# Mutating a minibinder against dCTP deaminase

The target is dCTP deaminase from Paenibacillus.

Target sequence: MILADVDILKLIRSKELIVTEFREQNLRPNGIRVHLSNEVITYASDQVVDLRNSVEVSTIKLQIDEDQGYILKPNEFILMATKEQILTPKNIIGYLEGRSTIARLGLSIHCTSGVIDNMYGEKRSIVLEIKNTGPLSVRLYPNAPIGMLMFHQLTNDVQQAAQSQYKNQDSVQGPNLRFTNGG

Starting binder: MRRFEEKPTDAEIDEAYDLVEMPGVKPEDLTPRQKEVINFYFGSNADGSKVSADDYSDEFLAKILRFN

Nothing here is measured in a lab: the structures and the effect of each mutation are computed predictions.

## Round 1: S44T

Problem: Is S44T, in a binder loop, a good or bad idea for binding?

Solution: Neither, really. Predicted binding holds about steady. S44 hydrogen-bonds to target R139, whereas threonine keeps a hydroxyl but finds no lasting partner. Binder F40 also loses its backbone hydrogen bond to target Y141 and binder F67 leaves target L105, while binder K50 gains contact with target D67. The serine's bond seems dispensable. The starting sequence remains the working design.

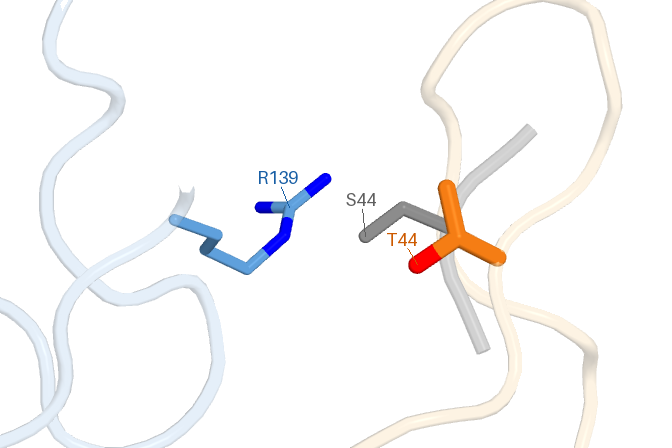
S44T beside target R139, with the old side chain gray, the new one orange and target residues blue. Only one of the repeated predictions is pictured each time, with dashes for its possible hydrogen bonds; the text goes by what most predictions agree on, which may be fewer bonds.

## Round 2: Y17F

Problem: What would you expect from Y17F, in the binder's first helix?

Solution: Expect weaker binding. Y17 rests against target A144 and P145, and with phenylalanine the binder cannot be placed reliably. Only the hydroxyl is removed, so it seems to matter, although these contacts do not show why. Y17 stays.

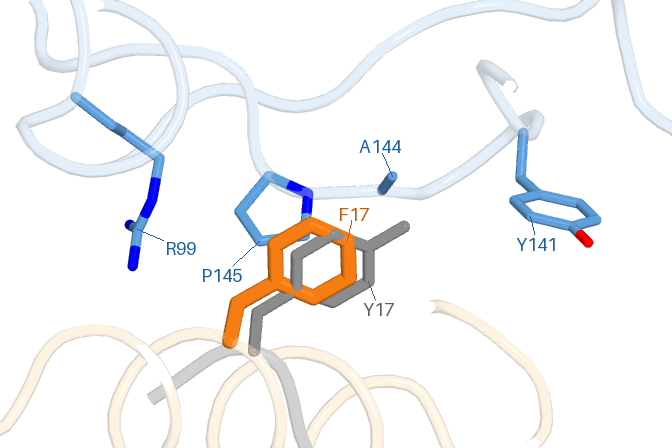
Y17F with target R99, Y141, A144 and P145.

## Round 3: K50R and F67L

Problem: Could the loop mutations K50R and F67L cost the binder some grip?

Solution: Yes, the predicted grip loosens. Binder K50 lies along target Q68 and R139 and hydrogen-bonds to Y141 and the backbone of D67. Binder F67 touches target T101 and L105. Although the mutations preserve charge and hydrophobicity respectively, no dependable complex emerges. Shape may matter at either site, and neither mutation is kept.

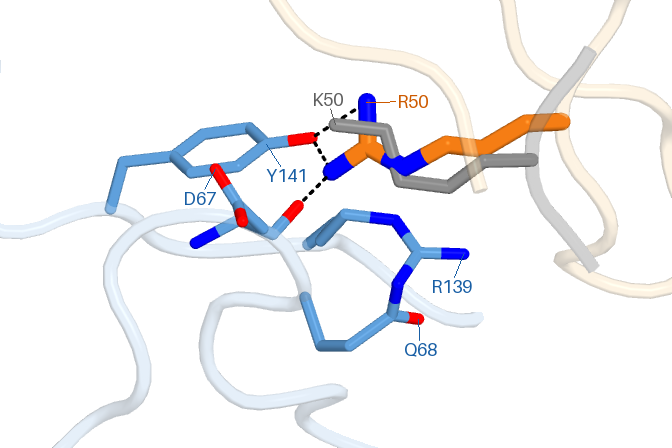
K50R among target D67, Q68, R139 and Y141.

## Round 4: F40K and K50I

Problem: How would you characterise binding after F40K and K50I?

Solution: It is predicted to be severely impaired. F40, in the binder's second helix, sits against target D67 and Y141, with a backbone hydrogen bond to the latter. Lysine replaces that ring with a flexible, charged chain, while isoleucine removes K50's hydrogen-bonding tip. Either could explain why the binder has no convincing placement, and both are discarded.

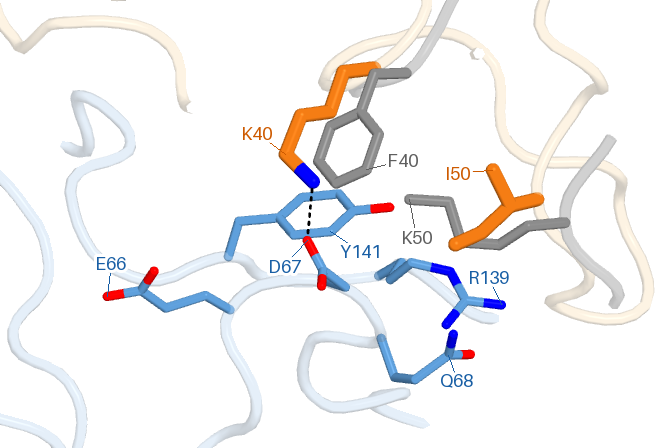
K50I and F40K with target E66, D67, Q68, R139 and Y141.

## Round 5: I13E and F40L

Problem: Are I13E and F40L together harmful or helpful to the complex?

Solution: Very harmful, by prediction. I13, in the first helix, only grazes target N143, A144 and P145. Glutamate may put a charge somewhere too sheltered, and leucine may cover target Y141 less well than F40 does. The new arrangement is uncertain and the effects cannot be separated. The working design is unchanged.

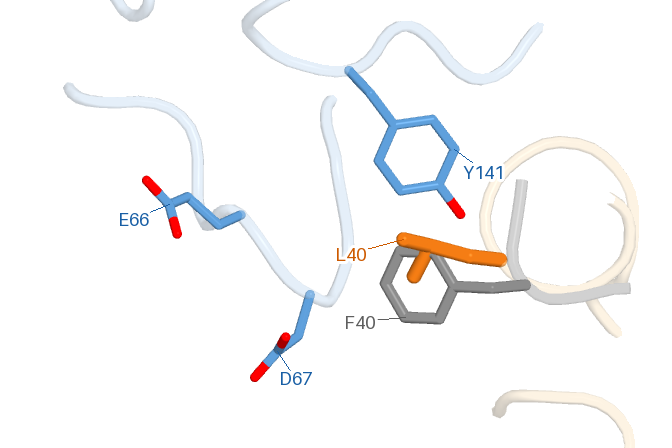
F40L, overlaid on the earlier design's pose, with target E66, D67 and Y141.

## Round 6: K7F and Y41L

Problem: K7F with Y41L: good idea or bad idea?

Solution: Bad idea; predicted binding drops sharply. K7, in the binder's opening loop, forms a salt bridge with target E66, and Y41, in the second helix, leans on target Y141. The variant has no trustworthy fit, perhaps through losing the charge pair, the ring contact or both. K7 and Y41 stay.

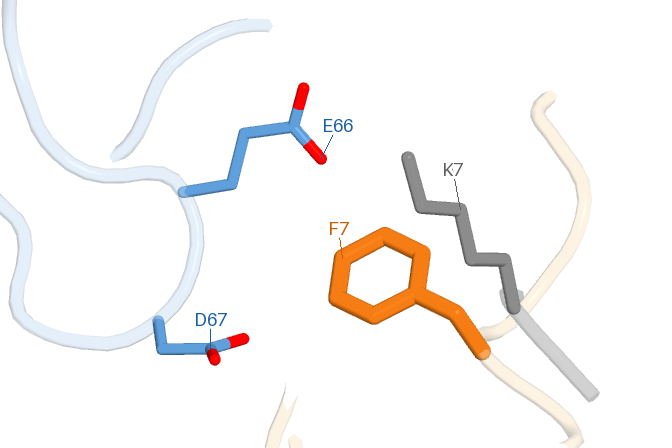
K7F near target E66 and D67.

## Round 7: D14T

Problem: What should you expect if D14T is made in the first helix?

Solution: Expect much weaker binding. D14 nestles against target R33 and H35, forming a salt bridge with the arginine and a hydrogen bond with the histidine. Neutral, branched threonine probably cannot serve both partners, and the binder finds no reliable position. D14 is retained.

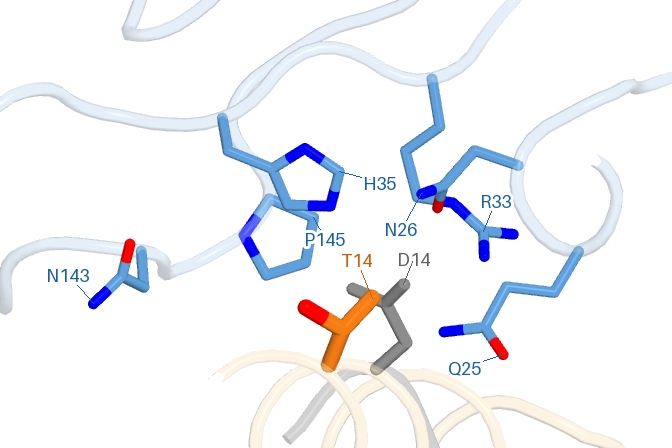
D14T with target Q25, N26, R33, H35, N143 and P145.

## Round 8: G48Y

Problem: Could G48Y cost the binder some of its hold on the target?

Solution: Yes, the modelled hold loosens greatly. This loop glycine makes a backbone hydrogen bond to target R139. Glycine permits tight turns and close approaches, so tyrosine may distort or crowd the loop, though the variant's structure is too uncertain to confirm this. G48 stays.

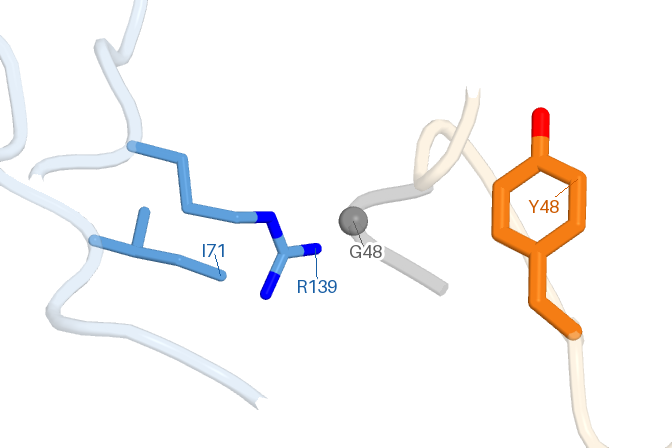
G48Y, overlaid on the earlier design's pose, with target I71 and R139.

## Round 9: R3H

Problem: How would you describe the binding outcome of R3H, in the opening loop?

Solution: Predicted binding improves. Both arginine and histidine lie against target D67, so the contacts do not explain the gain. The arginine makes no salt bridge there, which may be why a smaller, mostly neutral ring is acceptable. R3H enters the working design.

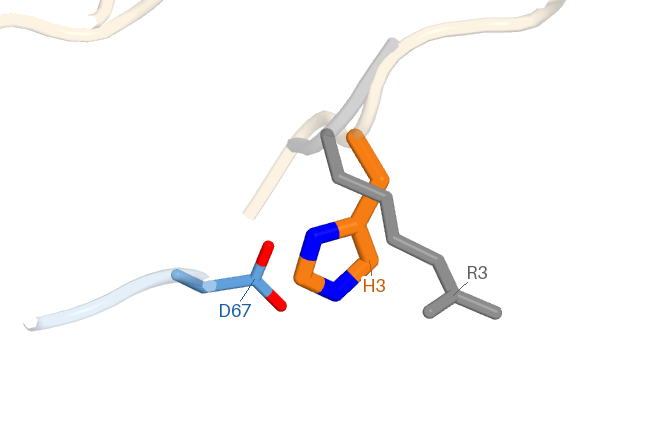
R3H beside target D67.

## Round 10: E21Q

Problem: Does E21Q, in the first helix, harm or help the complex?

Solution: It is predicted to do great harm. Binder E21 forms a salt bridge with target R99 and both touches and hydrogen-bonds to T101. Glutamine is nearly the same size and can still hydrogen-bond, yet no credible complex results, which points to the negative charge as the key feature. The glutamate stays.

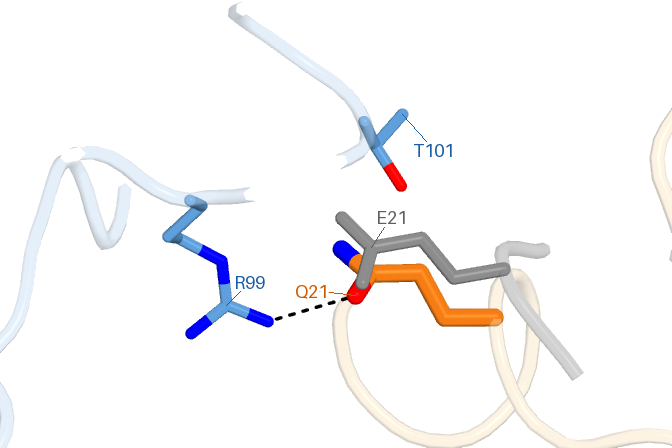
E21Q with target R99 and T101.

## Round 11: R2K and A11E

Problem: Is pairing R2K with A11E a good or bad idea?

Solution: Good idea; predicted affinity rises. In the opening loop, R2 has no regular partner, whereas K2 makes a backbone hydrogen bond to target D67. In the first helix, A11 only brushes target R23, whereas the longer, acidic E11 forms a salt bridge with it and reaches Q25.

Meanwhile, binder K50 trades its hydrogen bond to the target D67 backbone for simple contact with that residue and sits near the like charge of R139. This round cannot divide the credit, and both mutations join the working design.

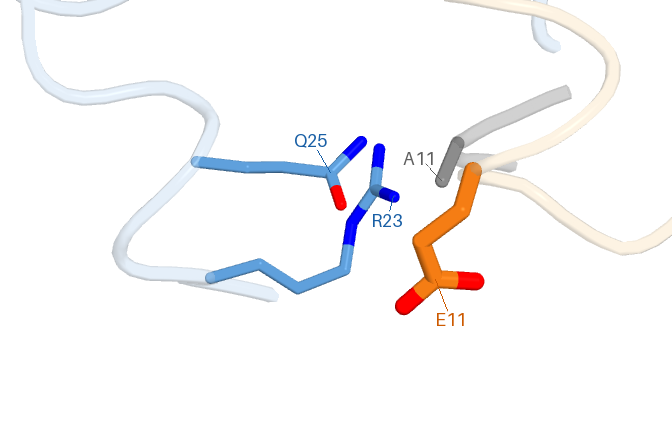
A11E with target R23 and Q25.

## Round 12: K2F

Problem: What would you expect if K2F were applied next?

Solution: Expect weaker binding. K2's backbone hydrogen bond to target D67 disappears, and phenylalanine settles on nothing in return. Binder M1 also loses contact with target E66, and binder K50 with D67. A hydrophobic ring may shift the loop away from this acidic patch. K2 stays.

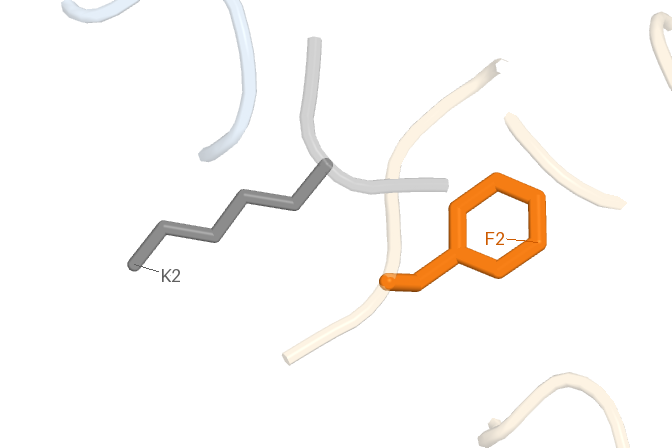
K2F, with the old binder overlaid on the new pose and no target residue near enough to draw.

## Round 13: K50S

Problem: Might K50S cost the binder some grip?

Solution: Yes, the predicted grip is far looser. K50 stretches along target D67, Q68 and R139 and hydrogen-bonds to Y141. Serine is polar but probably too short to do the same, and the binder's placement becomes unreliable. The lysine is kept.

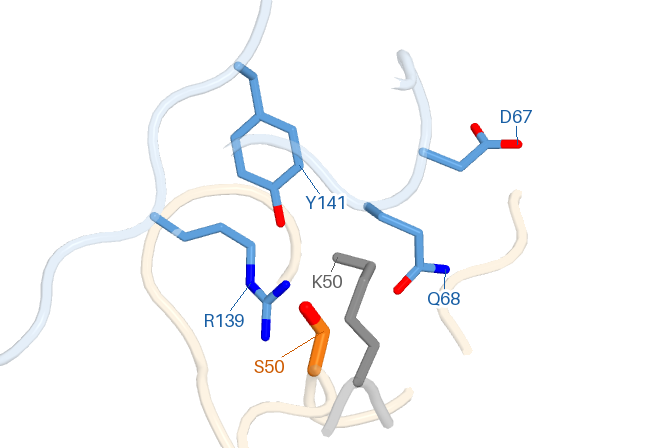
K50S with target D67, Q68, R139 and Y141.

## Round 14: K50I

Problem: How would you characterise binding with K50I alone?

Solution: Computed binding is severely impaired. Isoleucine still touches target Q68 and R139 but loses D67 and the hydrogen bond to Y141. Removing the positive charge near R139 evidently does not compensate, suggesting that hydrophobic contact alone is insufficient here. K50 remains.

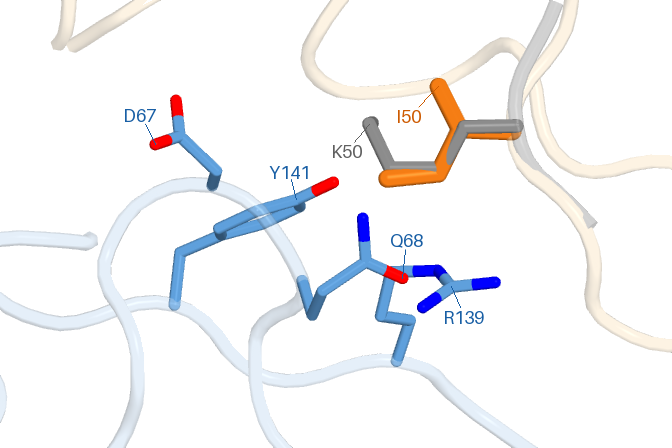
K50I with target D67, Q68, R139 and Y141.

## Round 15: E11R and S44W

Problem: Is the combination of E11R and S44W harmful or helpful?

Solution: Very harmful, in the prediction. R11 still touches target Q25, but reversing the charge removes the salt bridge to R23. W44 exchanges serine's hydrogen bond to target R139 for contact with Q68 and R139 and a hydrogen bond to Y141.

Binder K50 loses target D67 and Q68, and binder M1 loses target E66. Tryptophan may be intruding on K50's site, though the charge reversal could also be responsible. Neither mutation is kept.

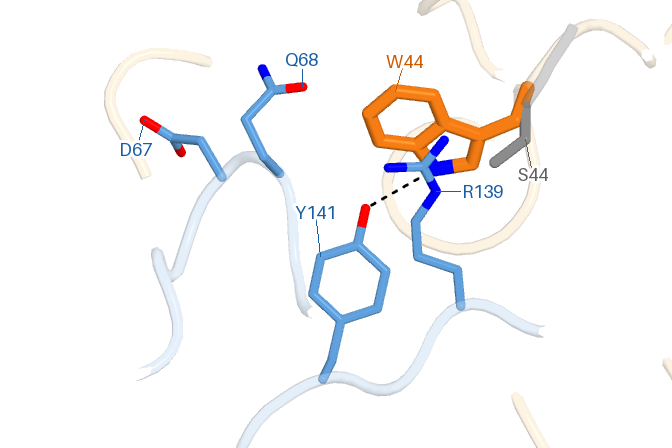
S44W with target D67, Q68, R139 and Y141.

## Round 16: K50P

Problem: K50P: good idea or bad idea for binding?

Solution: Bad idea; predicted binding falls steeply, leaving no dependable arrangement. Proline lacks lysine's reach along target D67, Q68 and R139, and its side chain cannot hydrogen-bond to Y141. Its rigid ring may also bend the loop. The working design keeps K50.

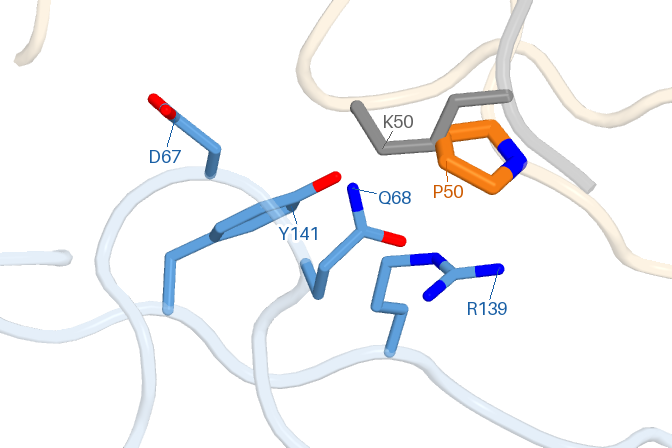
K50P with target D67, Q68, R139 and Y141.

## Round 17: E11A

Problem: What would you expect from E11A, which restores the original alanine?

Solution: Expect roughly unchanged binding. The salt bridge to target R23 goes, and alanine only skims R23 and Q25. The bridge therefore seems to add little, suggesting that R2K supplies more of the gain in round 11. With no improvement on offer, E11 stays.

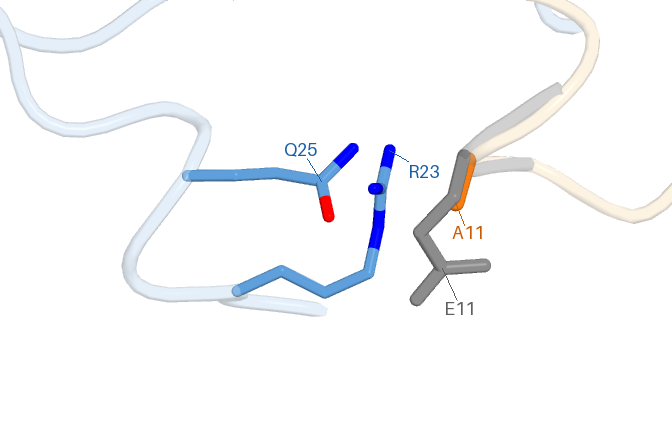
E11A beside target R23 and Q25.

## Round 18: D10M

Problem: Could D10M, in the first helix, cost the binder some grip?

Solution: No, the predicted grip tightens. D10 forms a salt bridge with target K83 but also sits near the target's negatively charged E21. Methionine gives up the bridge and lies against target R23, H35 and N143. Relief from repulsion and the fit of a flexible, nonpolar chain plausibly outweigh the loss. D10M joins the working design.

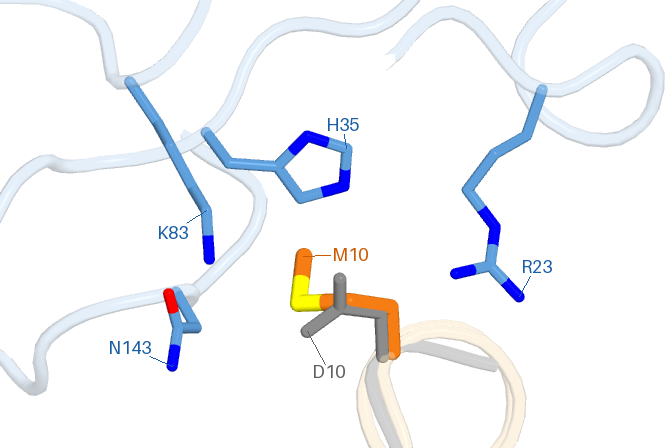
D10M with target R23, H35, K83 and N143.

## The design with R2K, R3H, D10M and A11E

The best design overall carries these four mutations and is predicted, with a confidently modelled interface, to bind far better than the start.

Final sequence: MKHFEEKPTMEEIDEAYDLVEMPGVKPEDLTPRQKEVINFYFGSNADGSKVSADDYSDEFLAKILRFN

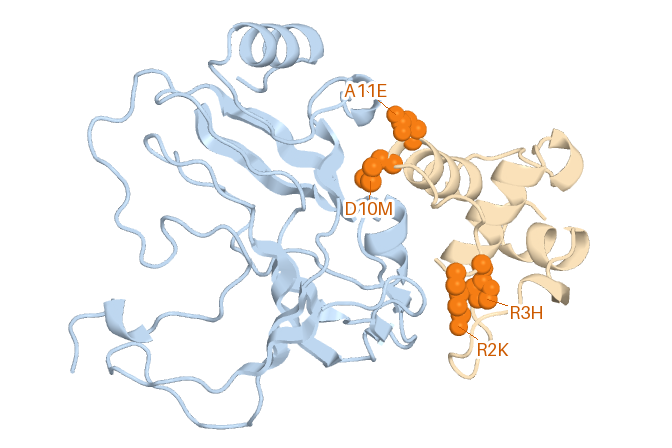
The whole final complex, with the target pale blue, the binder pale orange and side chains that differ from the start as orange spheres.

## What this target wants

The predictions favor an acidic first helix, with binder D14, D18 and E21 facing target R33 and R99. The neutral replacements tried at 14 and 21 are very costly, while D18 is untested. On the same helix, they favor tyrosine over phenylalanine at 17 and methionine over aspartate at 10. Position 11 accepts glutamate or alanine.

Around target D67, Q68, R139 and Y141, they favor a long, amine-tipped lysine at binder position 50 and glycine at 48, with serine or threonine at 44. The binder's aromatic F40 and Y41, nonpolar I13 and positive K7 also look worth keeping, although each is changed only alongside another mutation. In the opening loop, lysine at 2 and histidine at 3 are favored, even though M1 is the residue of that loop touching target D67 in the final model.

The predictions argue against neutralising binder D14 or E21, putting bulky rings at binder positions 2 or 48, and replacing K50 with a short or nonpolar side chain.